# A helical minibinder against Polyphaga lysozyme

A tyrosine, able both to pack and to hydrogen bond, lay at the heart of this site on lysozyme from Polyphaga, among nonpolar and charged neighbors. All structures were predicted, and all effects on binding were computed from them rather than measured.

Target sequence: MEKTRLFIIVTILITQGRVVFNQDENSILKLPNLDRQCMRCLCHVATECDLTKGCDKGYCGPYKISKLYWKDAKEVTLPDDDKERAGAYEDCSISYQCAQKIVLNYIAKYGRDCNGDGVTDCDDYMMINFNGGYQCHPPLNRSDAGRSWLARYKACNPKLR

Starting binder: QEEEIRELARRVVILYQSIAEFIRENAGNEGEDAEEVREELVMMLEAFERLVRELIRLIEEAQ

Co-folded model of the target and the binder:
């Protein structure tokens, strides 16, 4: 399909609404430099943003969320769901929008300067997701998994606008 | 076989709901990130197409 047609259709869908400025206040107030581009790159690092992902080997969805990560992120659920329902973690984690809320909550809890460069930004949030929130400082270039994570992050380049 | 169809159908519904929520939350966004919003929506729609195609395939195989 031609990108011009997609662009026009998508533009029409977006511009028909009346909501001009509707953001999650909790994520904005607590997290410097955590913007749409950064969230896209955190997804890319995890699964190359594969929105078709279900659950596999204890991880679910495009952000590769574990049950422990979800519990540490305030057990976010889909609208009208119940965190005590079997399947609540899985269903939120495979939903792109719901999974983003999980990630925002996790990073809000642990966000800090992990690489020691004096700025808290997406570099640090990427490190938190690889290392965990308690000890985010270890450099990622010390393991094959970490080097792969870092390569995907660099390819996405979240600081370009 | 039937279990696989039910699980995939559930994932189709959840992705549909995520797309609908995304459209509602970004309705009227003419700001500086409008291009990023459009690219993100296209990504979601392309994934939805892939899931629907797979679900149709599984249903046809079961018949």
């Amino acid at each position: 399909m031609e990108k011009t047609r997609l662009f026009i259709i998508v533009t029409i869908l977006i511009t028909q609404g009346r909501v001009v400025f509707n953001q999650d206040e909790n994520s904005i107030l607590k997290l410097p430099n955590l913007d749409r581009q950064c969230m896209r790159c955190l997804c890319h690092v995890a699964t190359e943003c594969d929105l078709t992902k279900g659950c596999d080997k204890g991880y679910c969805g495009p952000y590769k969320i574990s049950k422990l990560y979800w519990k540490d992120a305030k057990e976010v659920t889909l609208p009208d769901d119940d965190k005590e329902r079997a399947g609540a973690y899985e269903d939120c984690s495979i939903s792109y929008q719901c999974a983003q809320k999980i990630v925002l909550n996790y990073i809000a809890k642990y966000g800090r300067d992990c690489n020691g460069d004096g700025v808290t930004d997406c570099d640090d949030y990427m490190m938190i997701n690889f290392n965990g929130g308690y000890q985010c400082h270890p450099p990622l270039n010390r393991s094959d998994a970490g080097r792969s994570w870092l390569a995907r992050y660099k390819a996405c380049n979240p600081k370009l606008r | 076989q039937e279990e696989e169809i039910r699980e995939l159908a559930r994932r189709v519904v959840i992705l549909y709901q995520s797309i609908a929520e995304f459209i509602r939350e970004n309705a009227g966004n003419e700001g500086e990130d409008a291009e990023e919003v459009r690219e993100e929506l296209v990504m979601m729609l392309e994934a939805f197409e892939r899931l629907v195609r797979e679900l149709i395939r599984l249903i046809e195989e079961a018949q």

The binder had two helices. The first ran past the target's Ile94, Gln97 and Lys101, and the second covered its Arg36, Leu51 and that tyrosine, Tyr96. Every mutant was made from the best binder design so far.

## The polar edges

The first mutant, R11K, M44Q and R53E, ranked higher than the start and was carried forward. Binder Arg11 had rested against target Gly54 and Ile94, whereas lysine hydrogen bonded to the target's Thr52 backbone in a shifted pose. Binder Gln44 kept methionine's packing partners, and position 53 made no lasting contact. The new bond may have helped, but no mutation was tested alone.

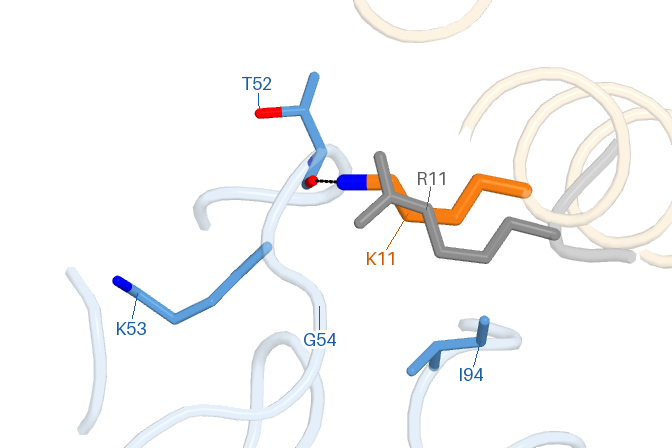
R11K, with the old side chain gray, the new one orange, and target Thr52, Lys53, Gly54 and Ile94 blue. The close-ups each come from a single predicted structure, whose polar contacts are dashed; some don't hold up in repeat predictions, and the text doesn't count them.

Adding L8Q, N29S and D33E ranked higher again, giving a new best design so far. In the binder, positions 8 and 29 had no consistent partner, and Glu33 retained aspartate's salt bridge to target Arg36. The pose shifted, and the longer acid perhaps reached the arginine more easily.

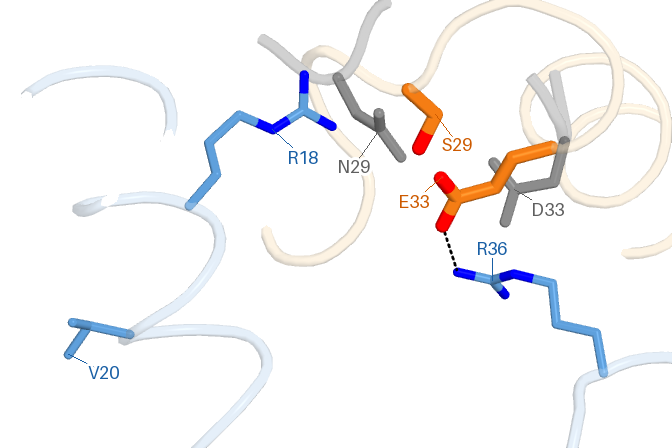
D33E and N29S with target Arg18, Val20 and Arg36.

## Around target Arg36 and Tyr96

With I14S, E40W and Q44Y, the binder ranked far lower and could not be placed reliably. Its Ile14 had nestled among target Leu78, Asp91, Ile94 and Ser95, and its Glu40 had paired with target Arg36 while hydrogen bonding to Tyr96 and Gln100. Lost packing, lost charge or crowding by the new rings could each have been responsible.

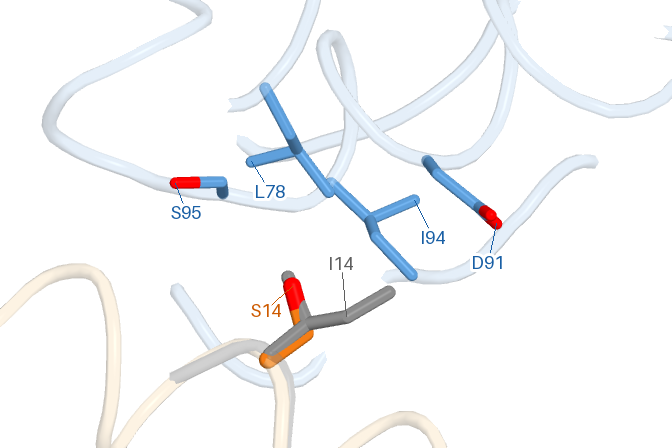
I14S laid onto the earlier pose, with target Leu78, Asp91, Ile94 and Ser95.

N26L, G28Y and E40I together also ranked far lower. Binder Ile40 still lay against target Tyr96, but neither it nor Leu26 could keep the polar links to target Arg36, and the new tyrosine found no partner. The binder shifted, also losing bonds to target Gln97 and Lys101, so the damage apparently spread beyond the mutated positions.

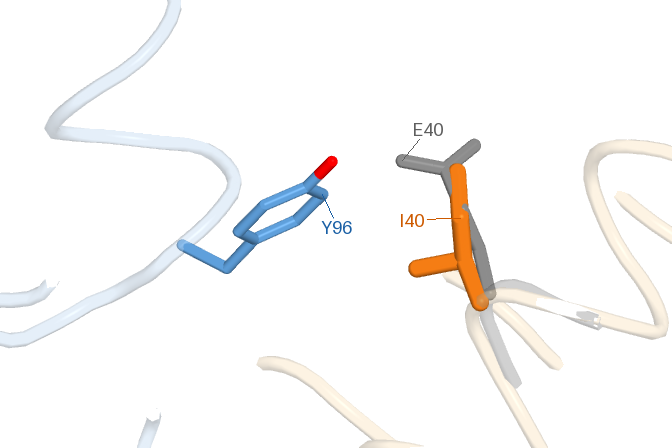
E40I beside target Tyr96, with the old binder laid onto the new pose.

The combination of N26Q, V37T and E39Q ranked far below the best design so far. Binder Gln26 kept the hydrogen bond to target Arg36, which Thr37 only grazed, as valine had. Binder position 39 lost its salt bridge to target Arg40, and neighboring Glu40 switched to that arginine from Arg36. One acid may have been unable to serve both.

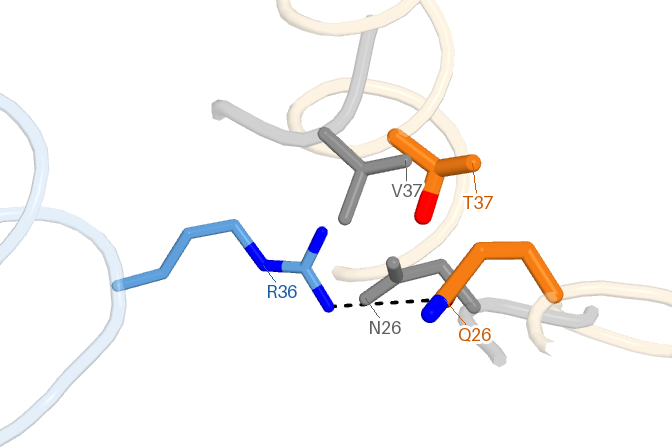
N26Q and V37T with target Arg36.

A mutant carrying S18Y, E36M and E40L ranked far lower, with no dependable placement. Binder Ser18 had hydrogen bonded to the target's Gln97 backbone, where tyrosine was probably too large. The other mutations removed acids from beside target Arg36, plausibly leaving its charge less well balanced.

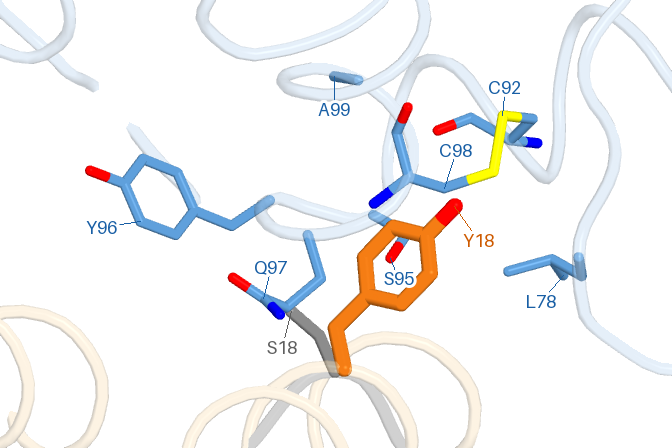
S18Y laid onto the earlier pose, with target residues including Ser95, Tyr96 and Gln97.

For G28Q, E36G and Q44K, the ranking was far lower and the pose uncertain. Binder Glu36 had leaned on target Arg36, and binder Gln44 on target Leu51 and Tyr96. Glycine may have loosened the helix, while lysine would have brought a charge to a largely nonpolar patch.

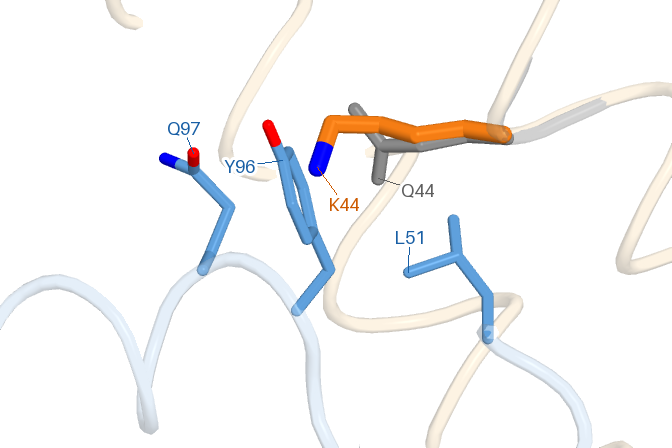
Q44K laid onto the earlier pose, with target Leu51, Tyr96 and Gln97.

## The target loop from Cys49 to Gly54

F22H, E40Y and M43Y produced a far lower ranking. Binder His22 still met target Gln97, and binder Tyr43 gained a hydrogen bond to the target's Cys49 backbone while losing contact with Tyr96. In the shifted pose, binder Tyr40 lay against Tyr96 without glutamate's salt bridge or hydrogen bonds, losses that seemingly outweighed the gain.

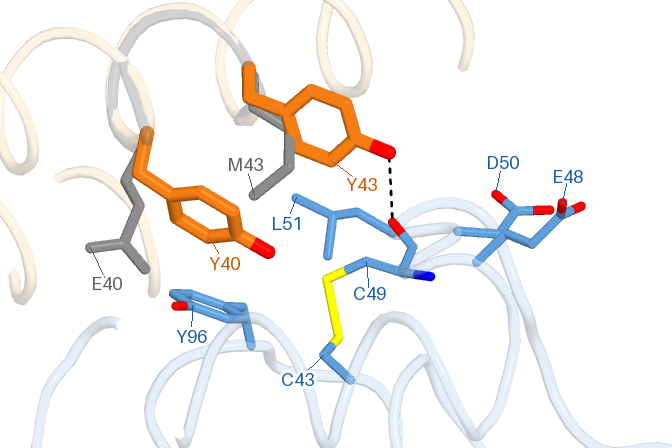
E40Y and M43Y near target Cys49, Leu51 and Tyr96, with the old binder laid onto the new pose.

The next mutant, K11L, L15I and E40A, likewise ranked far lower. Binder Leu11 traded the backbone bond at target Thr52 for packing against Gly54 and Ile94. The binder's Ile15 remained marginal, its Ala40 merely brushed target Tyr96, and its Ser18 left target Gln97 as the pose shifted. The loss of polar anchors on both helices was a likely cause.

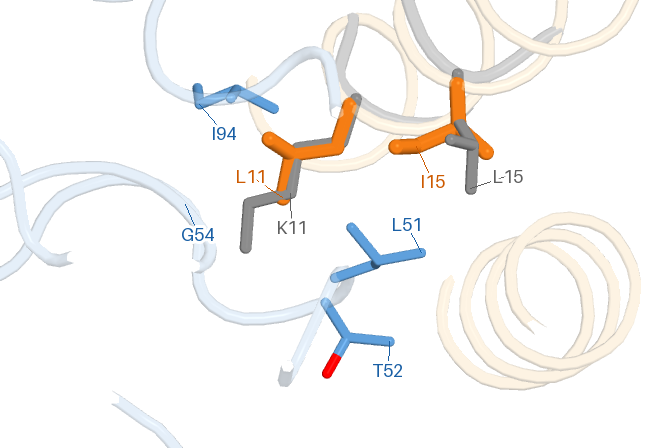
K11L and L15I near target Leu51, Thr52, Gly54 and Ile94, with the old binder laid onto the new pose.

When F22Y, E40Q and Q44D were combined, the design ranked far lower. It adopted a different pose, with its Tyr22 against target Leu51 and Tyr96 and its Gln40 bonded to the target's Cys49 backbone instead of Arg36. Binder Asp44 sat near target Asp50, where like charges would repel. Glutamine resembles glutamate in shape, which suggested, without proving, that charge mattered at position 40.

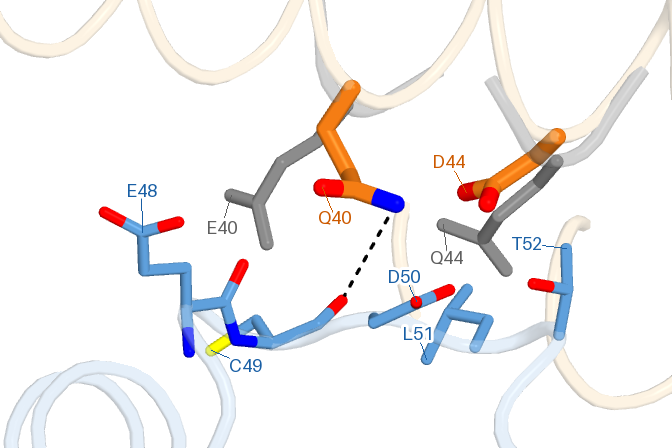
E40Q and Q44D near target Cys49, Asp50 and Leu51, with the old binder laid onto the new pose.

## The first helix and target Gln97

E21H, E33Q and A47S ranked far lower as a set. Binder His21 rested on target Gln97 without glutamate's salt bridge to Lys101, and binder Gln33 could not keep the bridge to target Arg36. The pose shifted, although binder Ser47 stayed against target Leu51. Weaker charge pairing was the simplest interpretation.

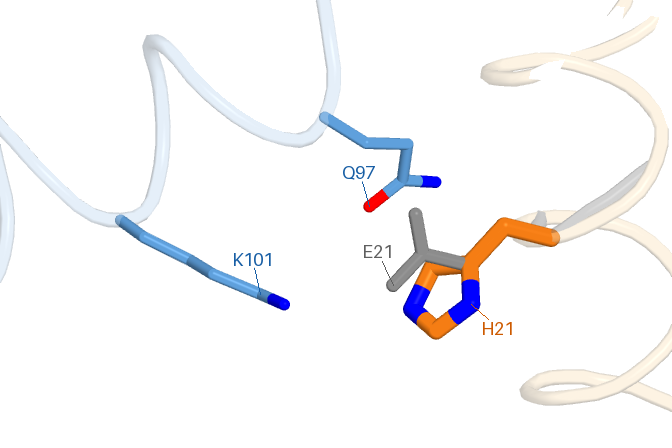
E21H near target Gln97 and Lys101, with the old binder laid onto the new pose.

Introducing L15W, F22M and E25F left the binder ranked far lower and without a trustworthy pose. Its Leu15 had skimmed target Leu51 and Tyr96, while its Phe22 had touched target Gln97 and its Glu25 had hydrogen bonded there. Tryptophan may have been too bulky for the gap, though no new contacts were available to confirm this.

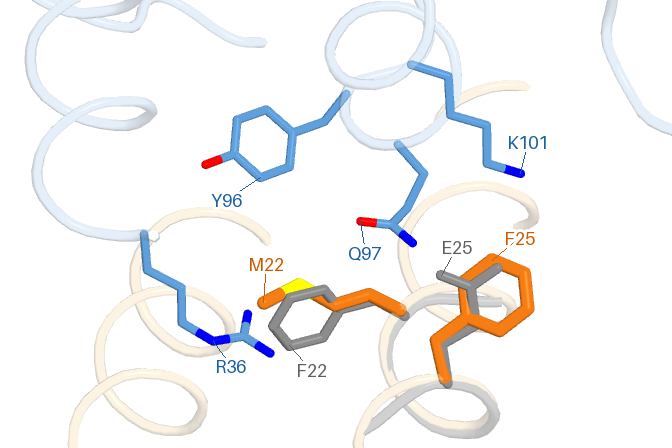
E25F and F22M laid onto the earlier pose, with target Arg36, Tyr96, Gln97 and Lys101.

The K11L, S18L and L51N mutant ranked far lower too, and its position was unresolved. Leucine side chains could not replace the hydrogen bonds from binder Lys11 and Ser18 to the target backbone, and the larger residue at 18 may have clashed. The binder's own Leu51, which had lain against target Thr52, also became polar.

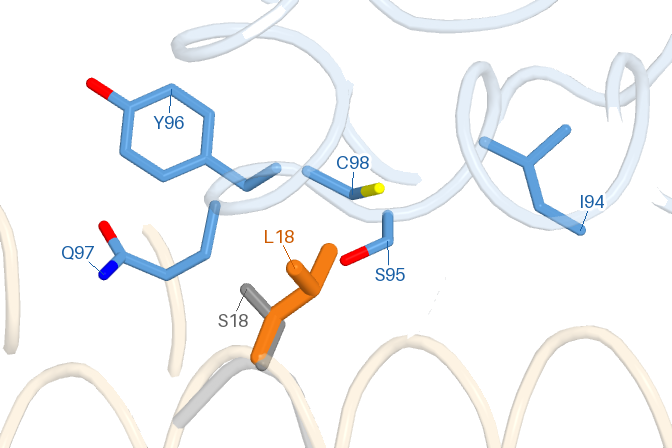
S18L laid onto the earlier pose, with target Ile94 through Cys98.

## The patch at target Leu51 and Thr52

L15Q, E32K and Q44M ranked about level with the best design so far and were not kept. Binder Gln15 hydrogen bonded to the target backbone at Leu51, Ile94 and Tyr96, while binder Met44 packed as glutamine had. Binder position 32 lost only a glancing contact with target Arg161. The new bonds may simply have repaid the cost of removing glutamine from water.

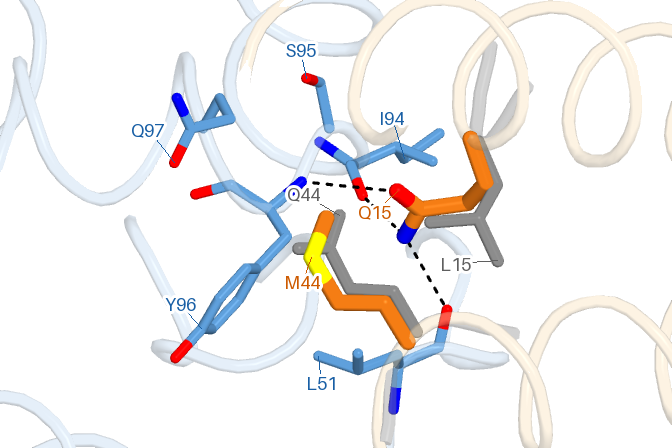
L15Q and Q44M with target Leu51 and Ile94 through Gln97.

With E39A, M43L and L51F, the design ranked far lower and no reliable complex emerged. Alanine removed the binder's acid opposite target Arg40. Binder Met43 had fitted among target Cys49, Leu51 and Tyr96, where branched leucine might have been less adaptable, and phenylalanine added bulk near target Thr52.

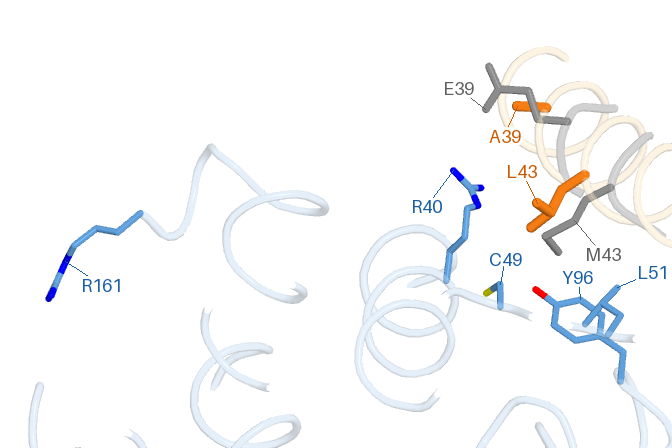
M43L and E39A laid onto the earlier pose, with target residues including Arg40, Cys49, Leu51 and Tyr96.

The mutations N26G, E33A and Q44H gave a far lower rank. Binder His44 still met target Leu51 and Tyr96, but binder positions 26 and 33 both released target Arg36. The pose shifted, and hydrogen bonds to target Tyr96 and Gln97 disappeared. Reduced support for Arg36 may have contributed.

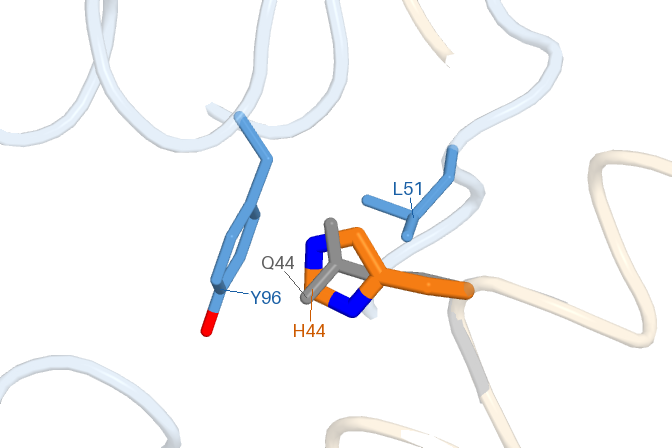
Q44H near target Leu51 and Tyr96, with the old binder laid onto the new pose.

A mutant with F22A, A47G and R50K ranked higher and became the best design so far. Binder Ala22 still reached target Gln97. The binder's Gly47 only skirted target Leu51, while its Leu15 settled against that residue and its Lys50 met target Thr52 more fully than arginine had. Smaller side chains perhaps allowed closer seating. Binder Glu25 lost its bond to target Gln97, and binder Glu40 left target Tyr96 but held Arg36, so those lost contacts appeared dispensable.

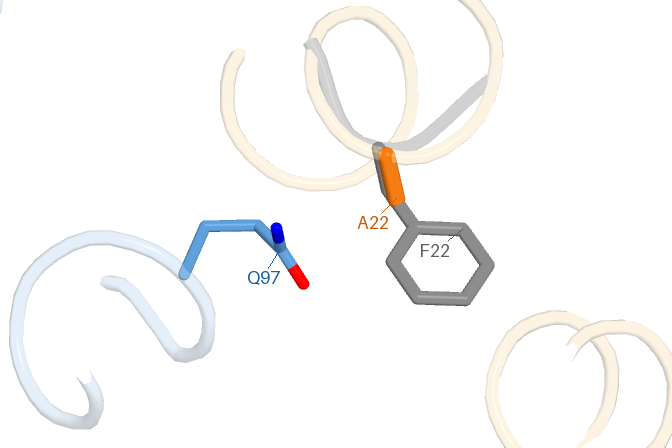
F22A beside target Gln97, with the old binder laid onto the new pose.

## The target's N-terminal helix

On that background, A20Q, N26L and F48Y ranked about the same and were not carried forward. In a shifted pose, binder Gln20 hydrogen bonded to target Thr15 and binder Tyr48 met target Ile8, both from previously unengaged positions. Binder Leu26 lost asparagine's bond to target Arg36, but binder Glu25 formed a salt bridge there. Gains and losses seemed to cancel.

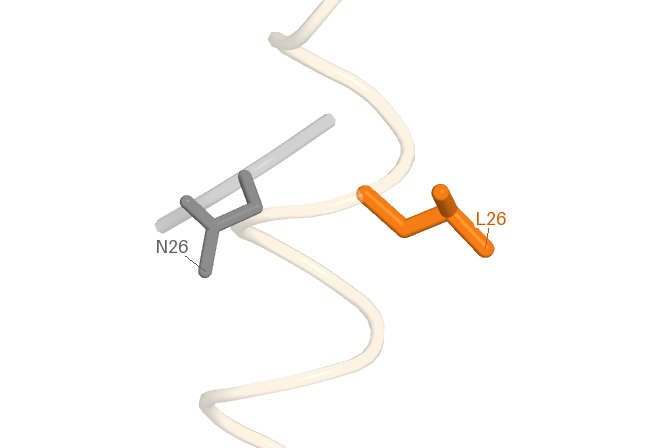
N26L, with the old binder laid onto the new pose and no target residue near enough to draw.

## The whole interface

The best design overall carried L8Q, R11K, F22A, N29S, D33E, M44Q, A47G, R50K and R53E. It ranked far higher than the start, with a confidently predicted interface.

Final binder: QEEEIREQARKVVILYQSIAEAIRENAGSEGEEAEEVREELVMQLEGFEKLVEELIRLIEEAQ

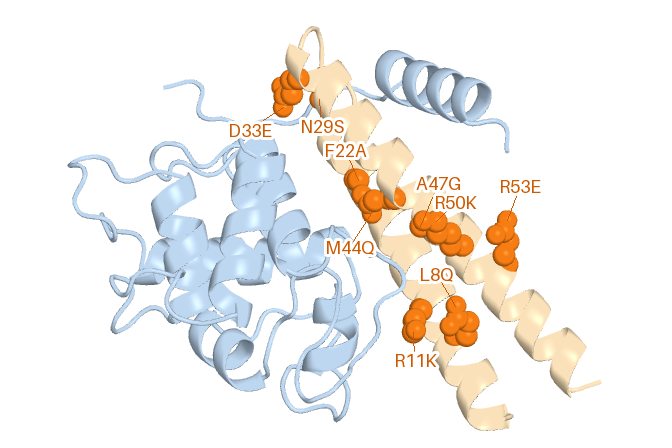
The final complex, with the target pale blue, the binder pale orange and side chains that differ from the start as orange spheres.

The predictions favored acids opposite the target's basic residues: binder Glu33 and Glu40 at Arg36, and binder Glu21 at Lys101. Every mutant replacing Glu40 ranked far lower, although each carried other mutations. They also favored hydrogen bonds to the target backbone from binder Lys11 and the small Ser18.

For packing, the favored binder set Ile14 against target Leu78 and Ile94, and flexible Met43 and Gln44 against target Leu51 and Tyr96, with methionine also tolerated at 44. Its Arg38 and Leu41 covered the target's N-terminal helix but were never varied, and small residues sufficed at binder positions 22 and 47. As far as grouped mutations could show, the predictions argued against neutralizing the binder's acids at 21, 33, 39 and 40, shrinking Ile14, enlarging Ser18, or placing a charge or ring at position 44.